# Shaping a minibinder against the ribonuclease P protein

A proline at the start of a helix was the most distinctive residue of this site, its rigid, nonpolar ring set among leucines, a tyrosine and many basic side chains. The target was the protein component of ribonuclease P from Alcaligenaceae, and the binder was a helical miniprotein of 88 residues. Every structure and every effect on binding described here came from computation, not from experiment.

Target sequence: MNTARATFSSAARLLRPSEYVAALKGRRVAKGALFVVSTPRGGANSPQPRLGLIIGKKQAKRAVTRNTIKRIIRESFRLQQNRLPNRDIVFRLHAKIEPCTLTALKKQVRQEADTLLKQVTKC

Starting binder: DEDEDEDEDEDASDVIENEADERLYKRMERLLQRYYRTLMRYKRQRQYRRMRRLRRRYRRYFRRNAGKFRGFFLMLINALTDEVADMQ

The starting binder met the target with helices 2 and 4. From helix 2, L32, Q33 and Y36 gathered around the target's proline, P17. Binder Y36 also reached target L15 and R16, while binder Y25 lay against target V21 and K25.

From helix 4, F72, L76 and L80 together covered target P17, Y20 and L24, and binder M75 rested on target I54 and R92. Binder D82 formed a salt bridge with target K70, as did binder E83 with target R13 and R74. Each step was made on the best design so far, called the template, and compared with it.

## 1. D86E

With D86E, predicted affinity decreased. Binder D86, on helix 4, had only grazed target R13 and R74, and the glutamate variant could not be placed reliably on the target. The substitution kept the charge and added a methylene, so length or flexibility may have mattered, although such faint contacts explained little. The starting design remained the template.

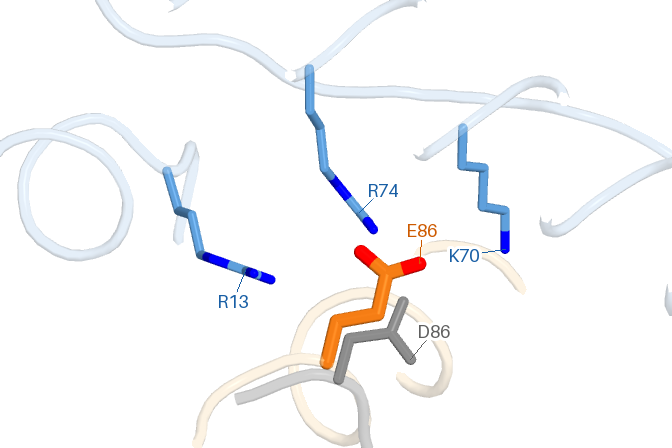
D86E laid onto the earlier design's pose, with the old side chain in gray, the new one in orange and target R13, K70 and R74 in blue. The close-ups each come from a single predicted structure, whose polar contacts are dashed; the text goes by what most predictions agree on, which may be fewer bonds.

## 2. E83Q

E83Q made the modelled interaction much stronger. This helix 4 residue gave up its salt bridges to target R13 and R74. As glutamine, it settled against target L14 and L15 and formed hydrogen bonds to the L15 backbone and to target Y20. A neutral amide can both donate and accept hydrogen bonds, and it costs less to bury than a carboxylate, which probably suited this partly nonpolar spot.

Elsewhere, binder M40 met target L14, binder A79 met target Y20, and binder D86 gained a salt bridge to target K70. Binder Y25, Y36 and F72 lost their close contacts with target V21, L15 and L24, respectively. E83Q was carried forward in the new template.

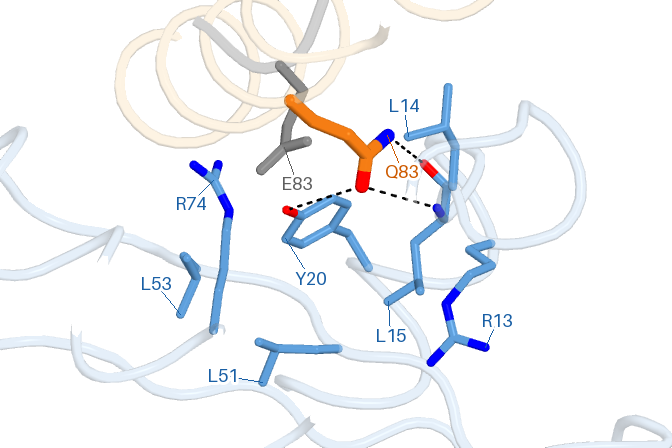
E83Q among target R13, L14, L15, Y20, L51, L53 and R74.

## 3. V15E+Y25F+Y36K+F73L

V15E+Y25F+Y36K+F73L underperformed badly in silico, yielding no dependable binding geometry. Binder V15 and F73 had made no lasting target contact, and binder Y25 had only brushed target V21 and K25. Binder Y36, however, had leaned on target R16 and P17. Replacing its ring with a positive charge beside an arginine was a plausible cause, but this step did not isolate it.

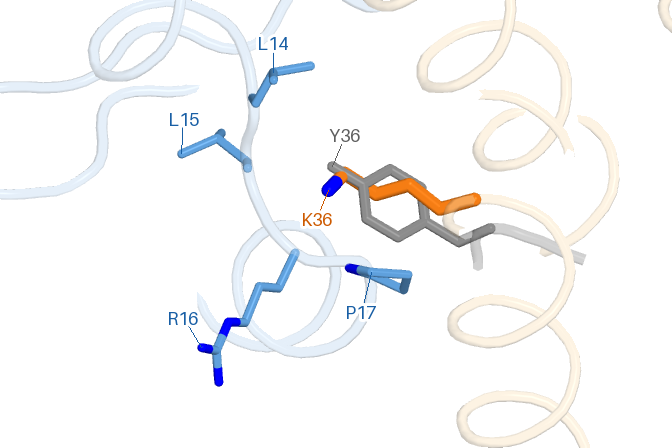
Y36K beside target L14, L15, R16 and P17.

## 4. Y36F

Predicted affinity fell sharply with Y36F. The phenylalanine on helix 2 still lay against target R16 and P17 and now reached L15, as did binder M87. Binder Q83 traded its packing against target L14 for a hydrogen bond to that residue's backbone. Binder M40 lost target L14, and binder D9 lost target K58.

Only a hydroxyl had been removed, and no hydrogen bond from it to the target had been seen. It may have helped position the surrounding side chains, but the contacts did not account for so large a loss. The template kept its tyrosine.

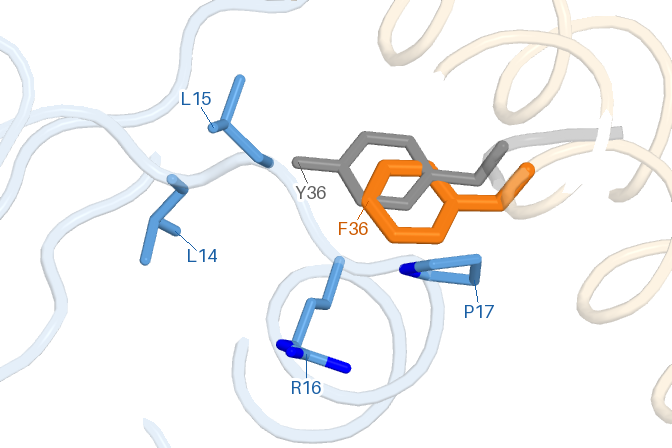
Y36F with target L14, L15, R16 and P17.

## 5. D5T+E8R+A79R+Q83R

The modelled interaction became far weaker with D5T+E8R+A79R+Q83R, and no trustworthy complex emerged. Binder D5 and E8 had been in marginal contact with target K57 and K58. On helix 4, A79 had sat against target Y20, and Q83 had supplied the hydrogen bonds gained in step 2. Arginines could have crowded both places, and the added positive charge was probably unwelcome on so basic a surface.

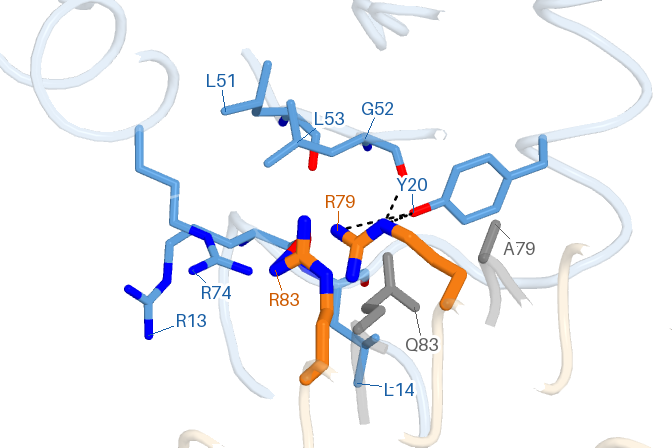
Q83R and A79R near target R13, L14, Y20, L53 and R74.

## 6. D7G+E8Y+D9I+Y25I

D7G+E8Y+D9I+Y25I was expected to hurt binding severely, and the variant's position on the target was uncertain. Binder D9, in a loop, had rested against target K58. Binder E8 and Y25 had made only glancing contacts, and D7 no steady one. Stripping acids from a stretch near target lysines may have reduced electrostatic attraction, though the loss of the ring at position 25 could also have contributed.

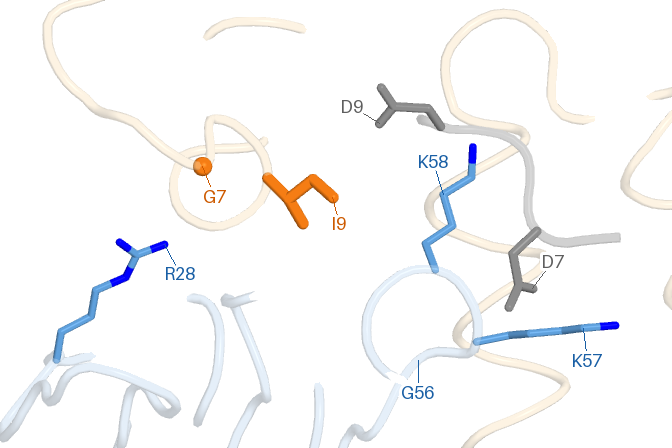
D9I and D7G laid onto the earlier design's pose, with target R28, G56, K57 and K58.

## 7. Q33D

Q33D greatly decreased predicted affinity. The glutamine on helix 2 had lain against target P17, whereas the aspartate variant found no well-defined placement. Aspartate is shorter and charged, so in this template it may have covered the proline poorly without gaining anything in return. The template was left unchanged.

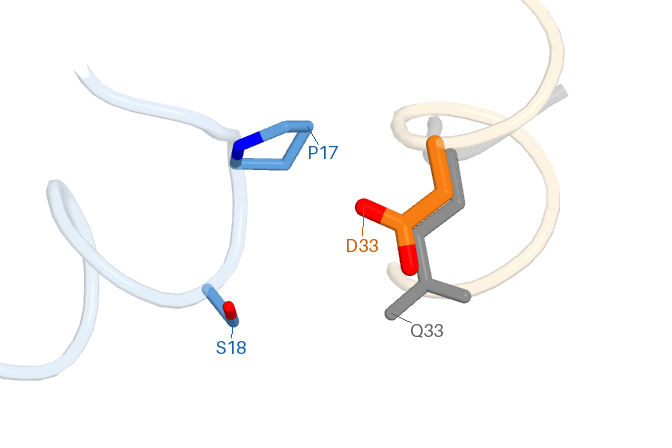
Q33D superimposed on the earlier design's pose, near target P17 and S18.

## 8. L80A

L80A underperformed the template by a wide margin in silico. From helix 4, the leucine had spanned target P17 and Y20, and with alanine the binder could no longer be positioned with confidence. A methyl group cannot fill the space of a leucine, so the substitution probably left a gap in the nonpolar middle of the interface.

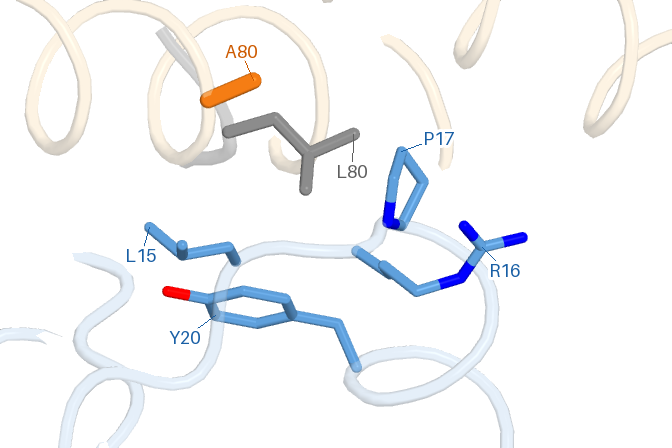
L80A facing target L15, R16, P17 and Y20.

## 9. Q45R

Q45R left predicted affinity essentially unchanged. Neither glutamine nor arginine at this helix 2 position held a steady contact with the target, which fitted the neutral result. A salt bridge appeared elsewhere, between binder E6 and target K57, but brought no clear benefit. The substitution was not retained.

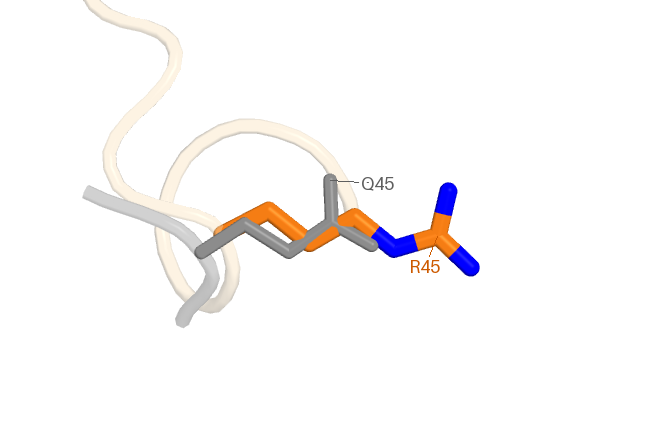
Q45R, with no target residue close enough to be drawn.

## 10. D7E+D14Y+Y25E+F72I

With D7E+D14Y+Y25E+F72I, the modelled interaction weakened greatly and lost any reliable geometry. Binder D14 had contacted target K25, binder F72 had rested on target V21, and binder Y25 had skimmed both of those residues. Binder D7 had no regular partner. Removing aromatic rings near V21 may have uncovered a nonpolar patch, but the effects of the substitutions could not be separated.

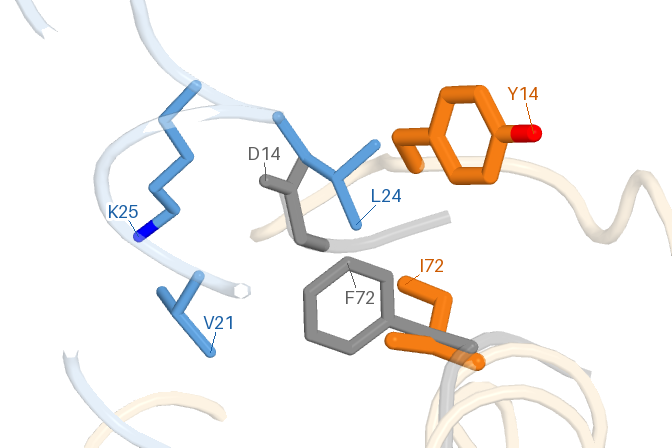
D14Y and F72I laid onto the earlier design's pose, with target V21, L24 and K25.

## 11. M40V

M40V performed about as well as the template in silico. The methionine on helix 2 had reached target L14, while the shorter valine made no lasting contact. Binder F72 regained target L24, but binder D9 lost target K58 and binder D86 lost its salt bridge to target K70. These shifts may have balanced out, or the methionine's contact may have been worth little. The template kept M40.

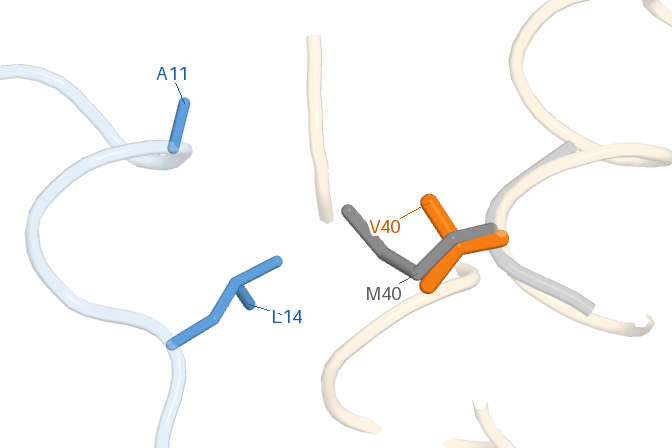
M40V near target A11 and L14.

## 12. D7Q+Y36I+M75W+M87D

Predicted affinity dropped steeply with D7Q+Y36I+M75W+M87D, and the complex was poorly defined. Binder Y36 had covered target R16 and P17, binder M75 had met I54 on a target strand, and binder M87 had touched target L14. Only D7 had lacked a steady partner. The lost ring, a bulky tryptophan and a charge beside a leucine were all possible liabilities, with none singled out.

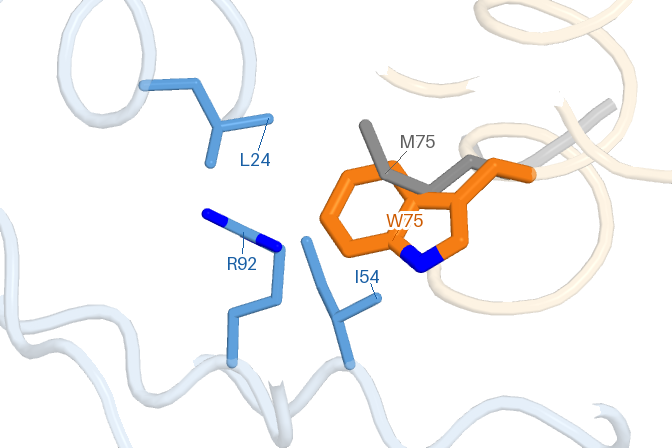
M75W superimposed on the earlier design's pose, with target L24, I54 and R92.

## 13. D14V+Y25F+Q33D+R52K

D14V+Y25F+Q33D+R52K far outperformed the template in silico. On helix 2, F25 sat firmly against target V21 and K25, which the tyrosine had only grazed. Binder position 33 exchanged its contact with target P17 for a salt bridge to target R16. Binder position 14 lost its contact with target K25, and position 52, on helix 3, had no steady partner before or after. Binder E6, A12 and E29 gained contacts with target K57, R92 and V21, respectively, while binder D9 lost target K58.

Q33D alone had been strongly unfavorable in step 7, and Y25F had belonged to a losing set in step 3. The accompanying substitutions perhaps let helix 2 settle so that the aspartate could reach the arginine. No single substitution could take the credit, and all four were carried forward in the new template.

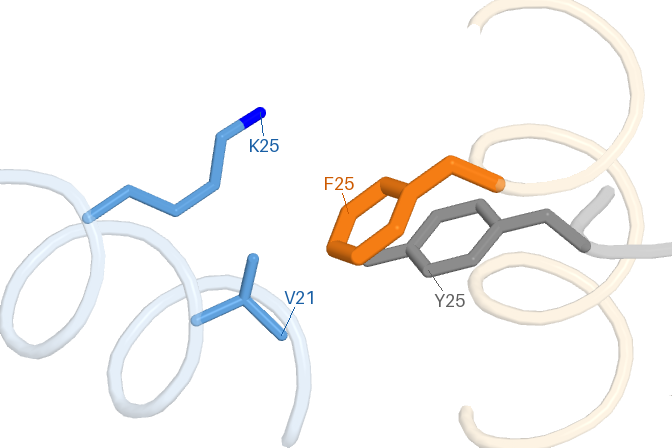
Y25F beside target V21 and K25.

## 14. E6Q+D7N+D33T+L76K

E6Q+D7N+D33T+L76K was expected to hurt binding greatly, and no credible arrangement of the complex was found. Binder E6 had contacted target K57, binder D7 had brushed target K58, and binder D33 had paired with target R16. All of these acids became neutral. On helix 4, L76 had nestled against target Y20 and L24, where a lysine's charge would be costly to bury. Lost attraction, spoiled packing or both could explain the result.

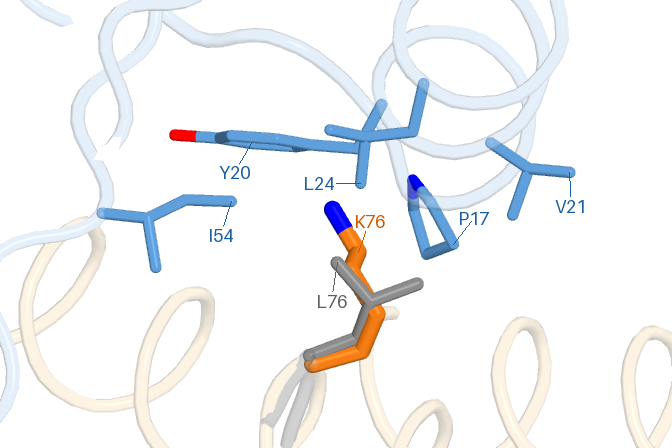
L76K laid onto the earlier design's pose, among target P17, Y20, V21, L24 and I54.

## 15. Y36Q+L76M+L80F+Q83W

The modelled interaction was much weaker after Y36Q+L76M+L80F+Q83W, with the binder's placement left unresolved. Binder Y36, L76 and L80 had together enclosed target R16, P17, Y20 and L24. Binder Q83 had touched target L14 and Y20 and hydrogen-bonded to Y20 and the L15 backbone. Larger rings at binder positions 80 and 83 may have overfilled this region, and tryptophan was unlikely to reproduce the amide's bonds.

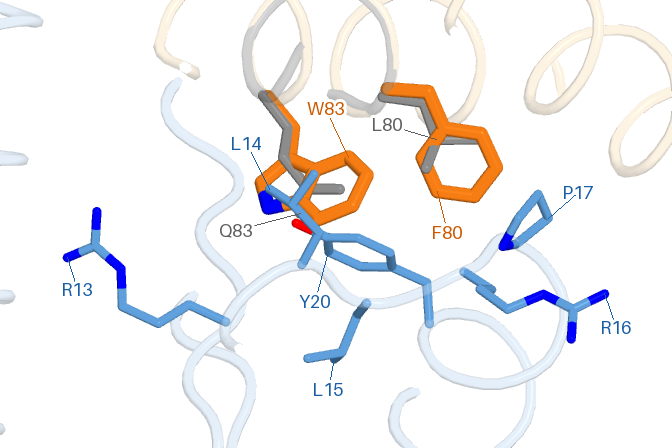
Q83W and L80F with target R13, L14, L15, R16, P17 and Y20.

## 16. D21E

D21E caused a large decrease in predicted affinity. Binder D21, on helix 2, had no persistent target contact, yet the glutamate variant could not be placed reliably. The contacts did not explain this result, and the template kept its aspartate.

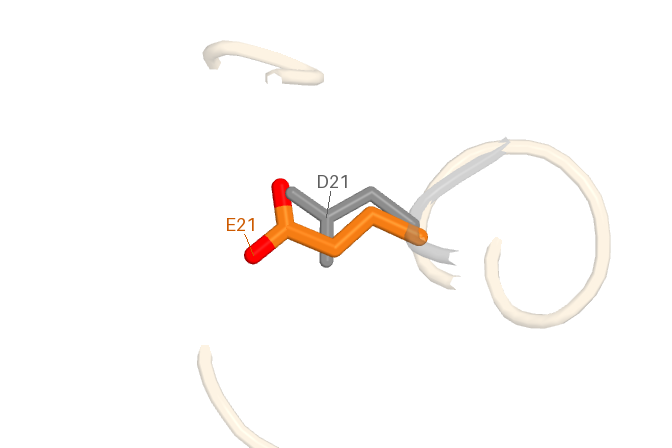
D21E laid onto the earlier design's pose, with no target residue near enough to be drawn.

## 17. E6V+D7S+E29D+D86K

E6V+D7S+E29D+D86K underperformed heavily in silico and gave no convincing complex. Binder E6 and E29 had lain against target K57 and V21, respectively, and binder D7 had skimmed target K58. Binder D86 had formed salt bridges with target K70 and R74. A lysine there would probably turn attraction into repulsion, although the other substitutions may have shared the blame.

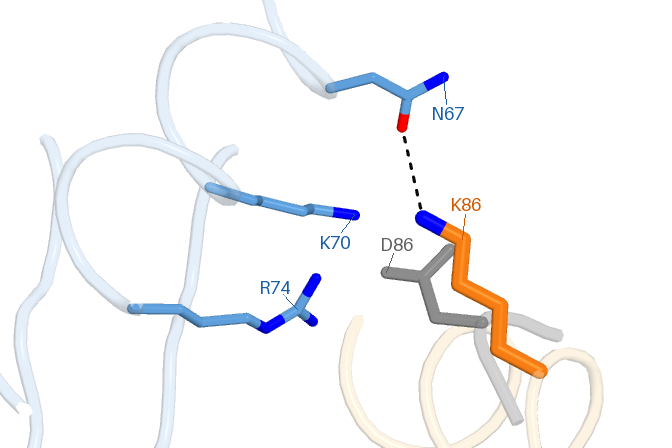
D86K near target N67, K70 and R74.

## The resulting design

The best design was the template from step 13. It carried D14V+Y25F+Q33D+R52K+E83Q, far outperformed the starting binder in silico and had a confidently predicted interface.

Final binder: DEDEDEDEDEDASVVIENEADERLFKRMERLLDRYYRTLMRYKRQRQYRRMKRLRRRYRRYFRRNAGKFRGFFLMLINALTDQVADMQ

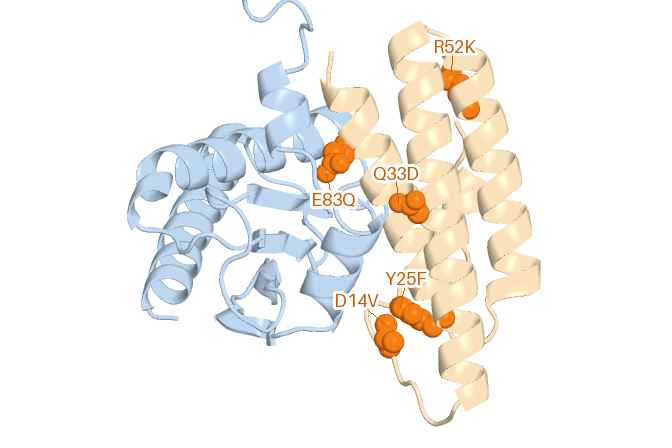
The whole final complex, with the target in pale blue, the binder in pale orange and the side chains that differ from the start as orange spheres.

## What this target wanted from a binder

The predictions favored close nonpolar cover over target P17, Y20, V21 and L24, supplied by binder F25, L32 and Y36 on helix 2 and F72, L76 and L80 on helix 4. Beside them, binder M75 and A79 met target I54. Single substitutions supported leucine over alanine at position 80 and tyrosine over phenylalanine at 36. The clearest gain came at position 83, from a neutral amide that hydrogen-bonded to target Y20 and the L15 backbone, even at the price of salt bridges.

Around this core, the favored design placed acids opposite the target's basic residues: binder D33 at target R16, D82 at K70, and D86 at K70 and R74. Aspartate at 33 was favored only in company with the other substitutions of step 13. Binder positions 40 and 45 tolerated the replacements tried.

The predictions argued against shrinking binder L80, replacing Y36, or lengthening D21 or D86 to glutamate, the last tested only in the starting design. With less certainty, because the substitutions came in groups, they also argued against bulkier residues on the contact face of helix 4, new positive charges at the interface, and removing the acids near target K57 and K58.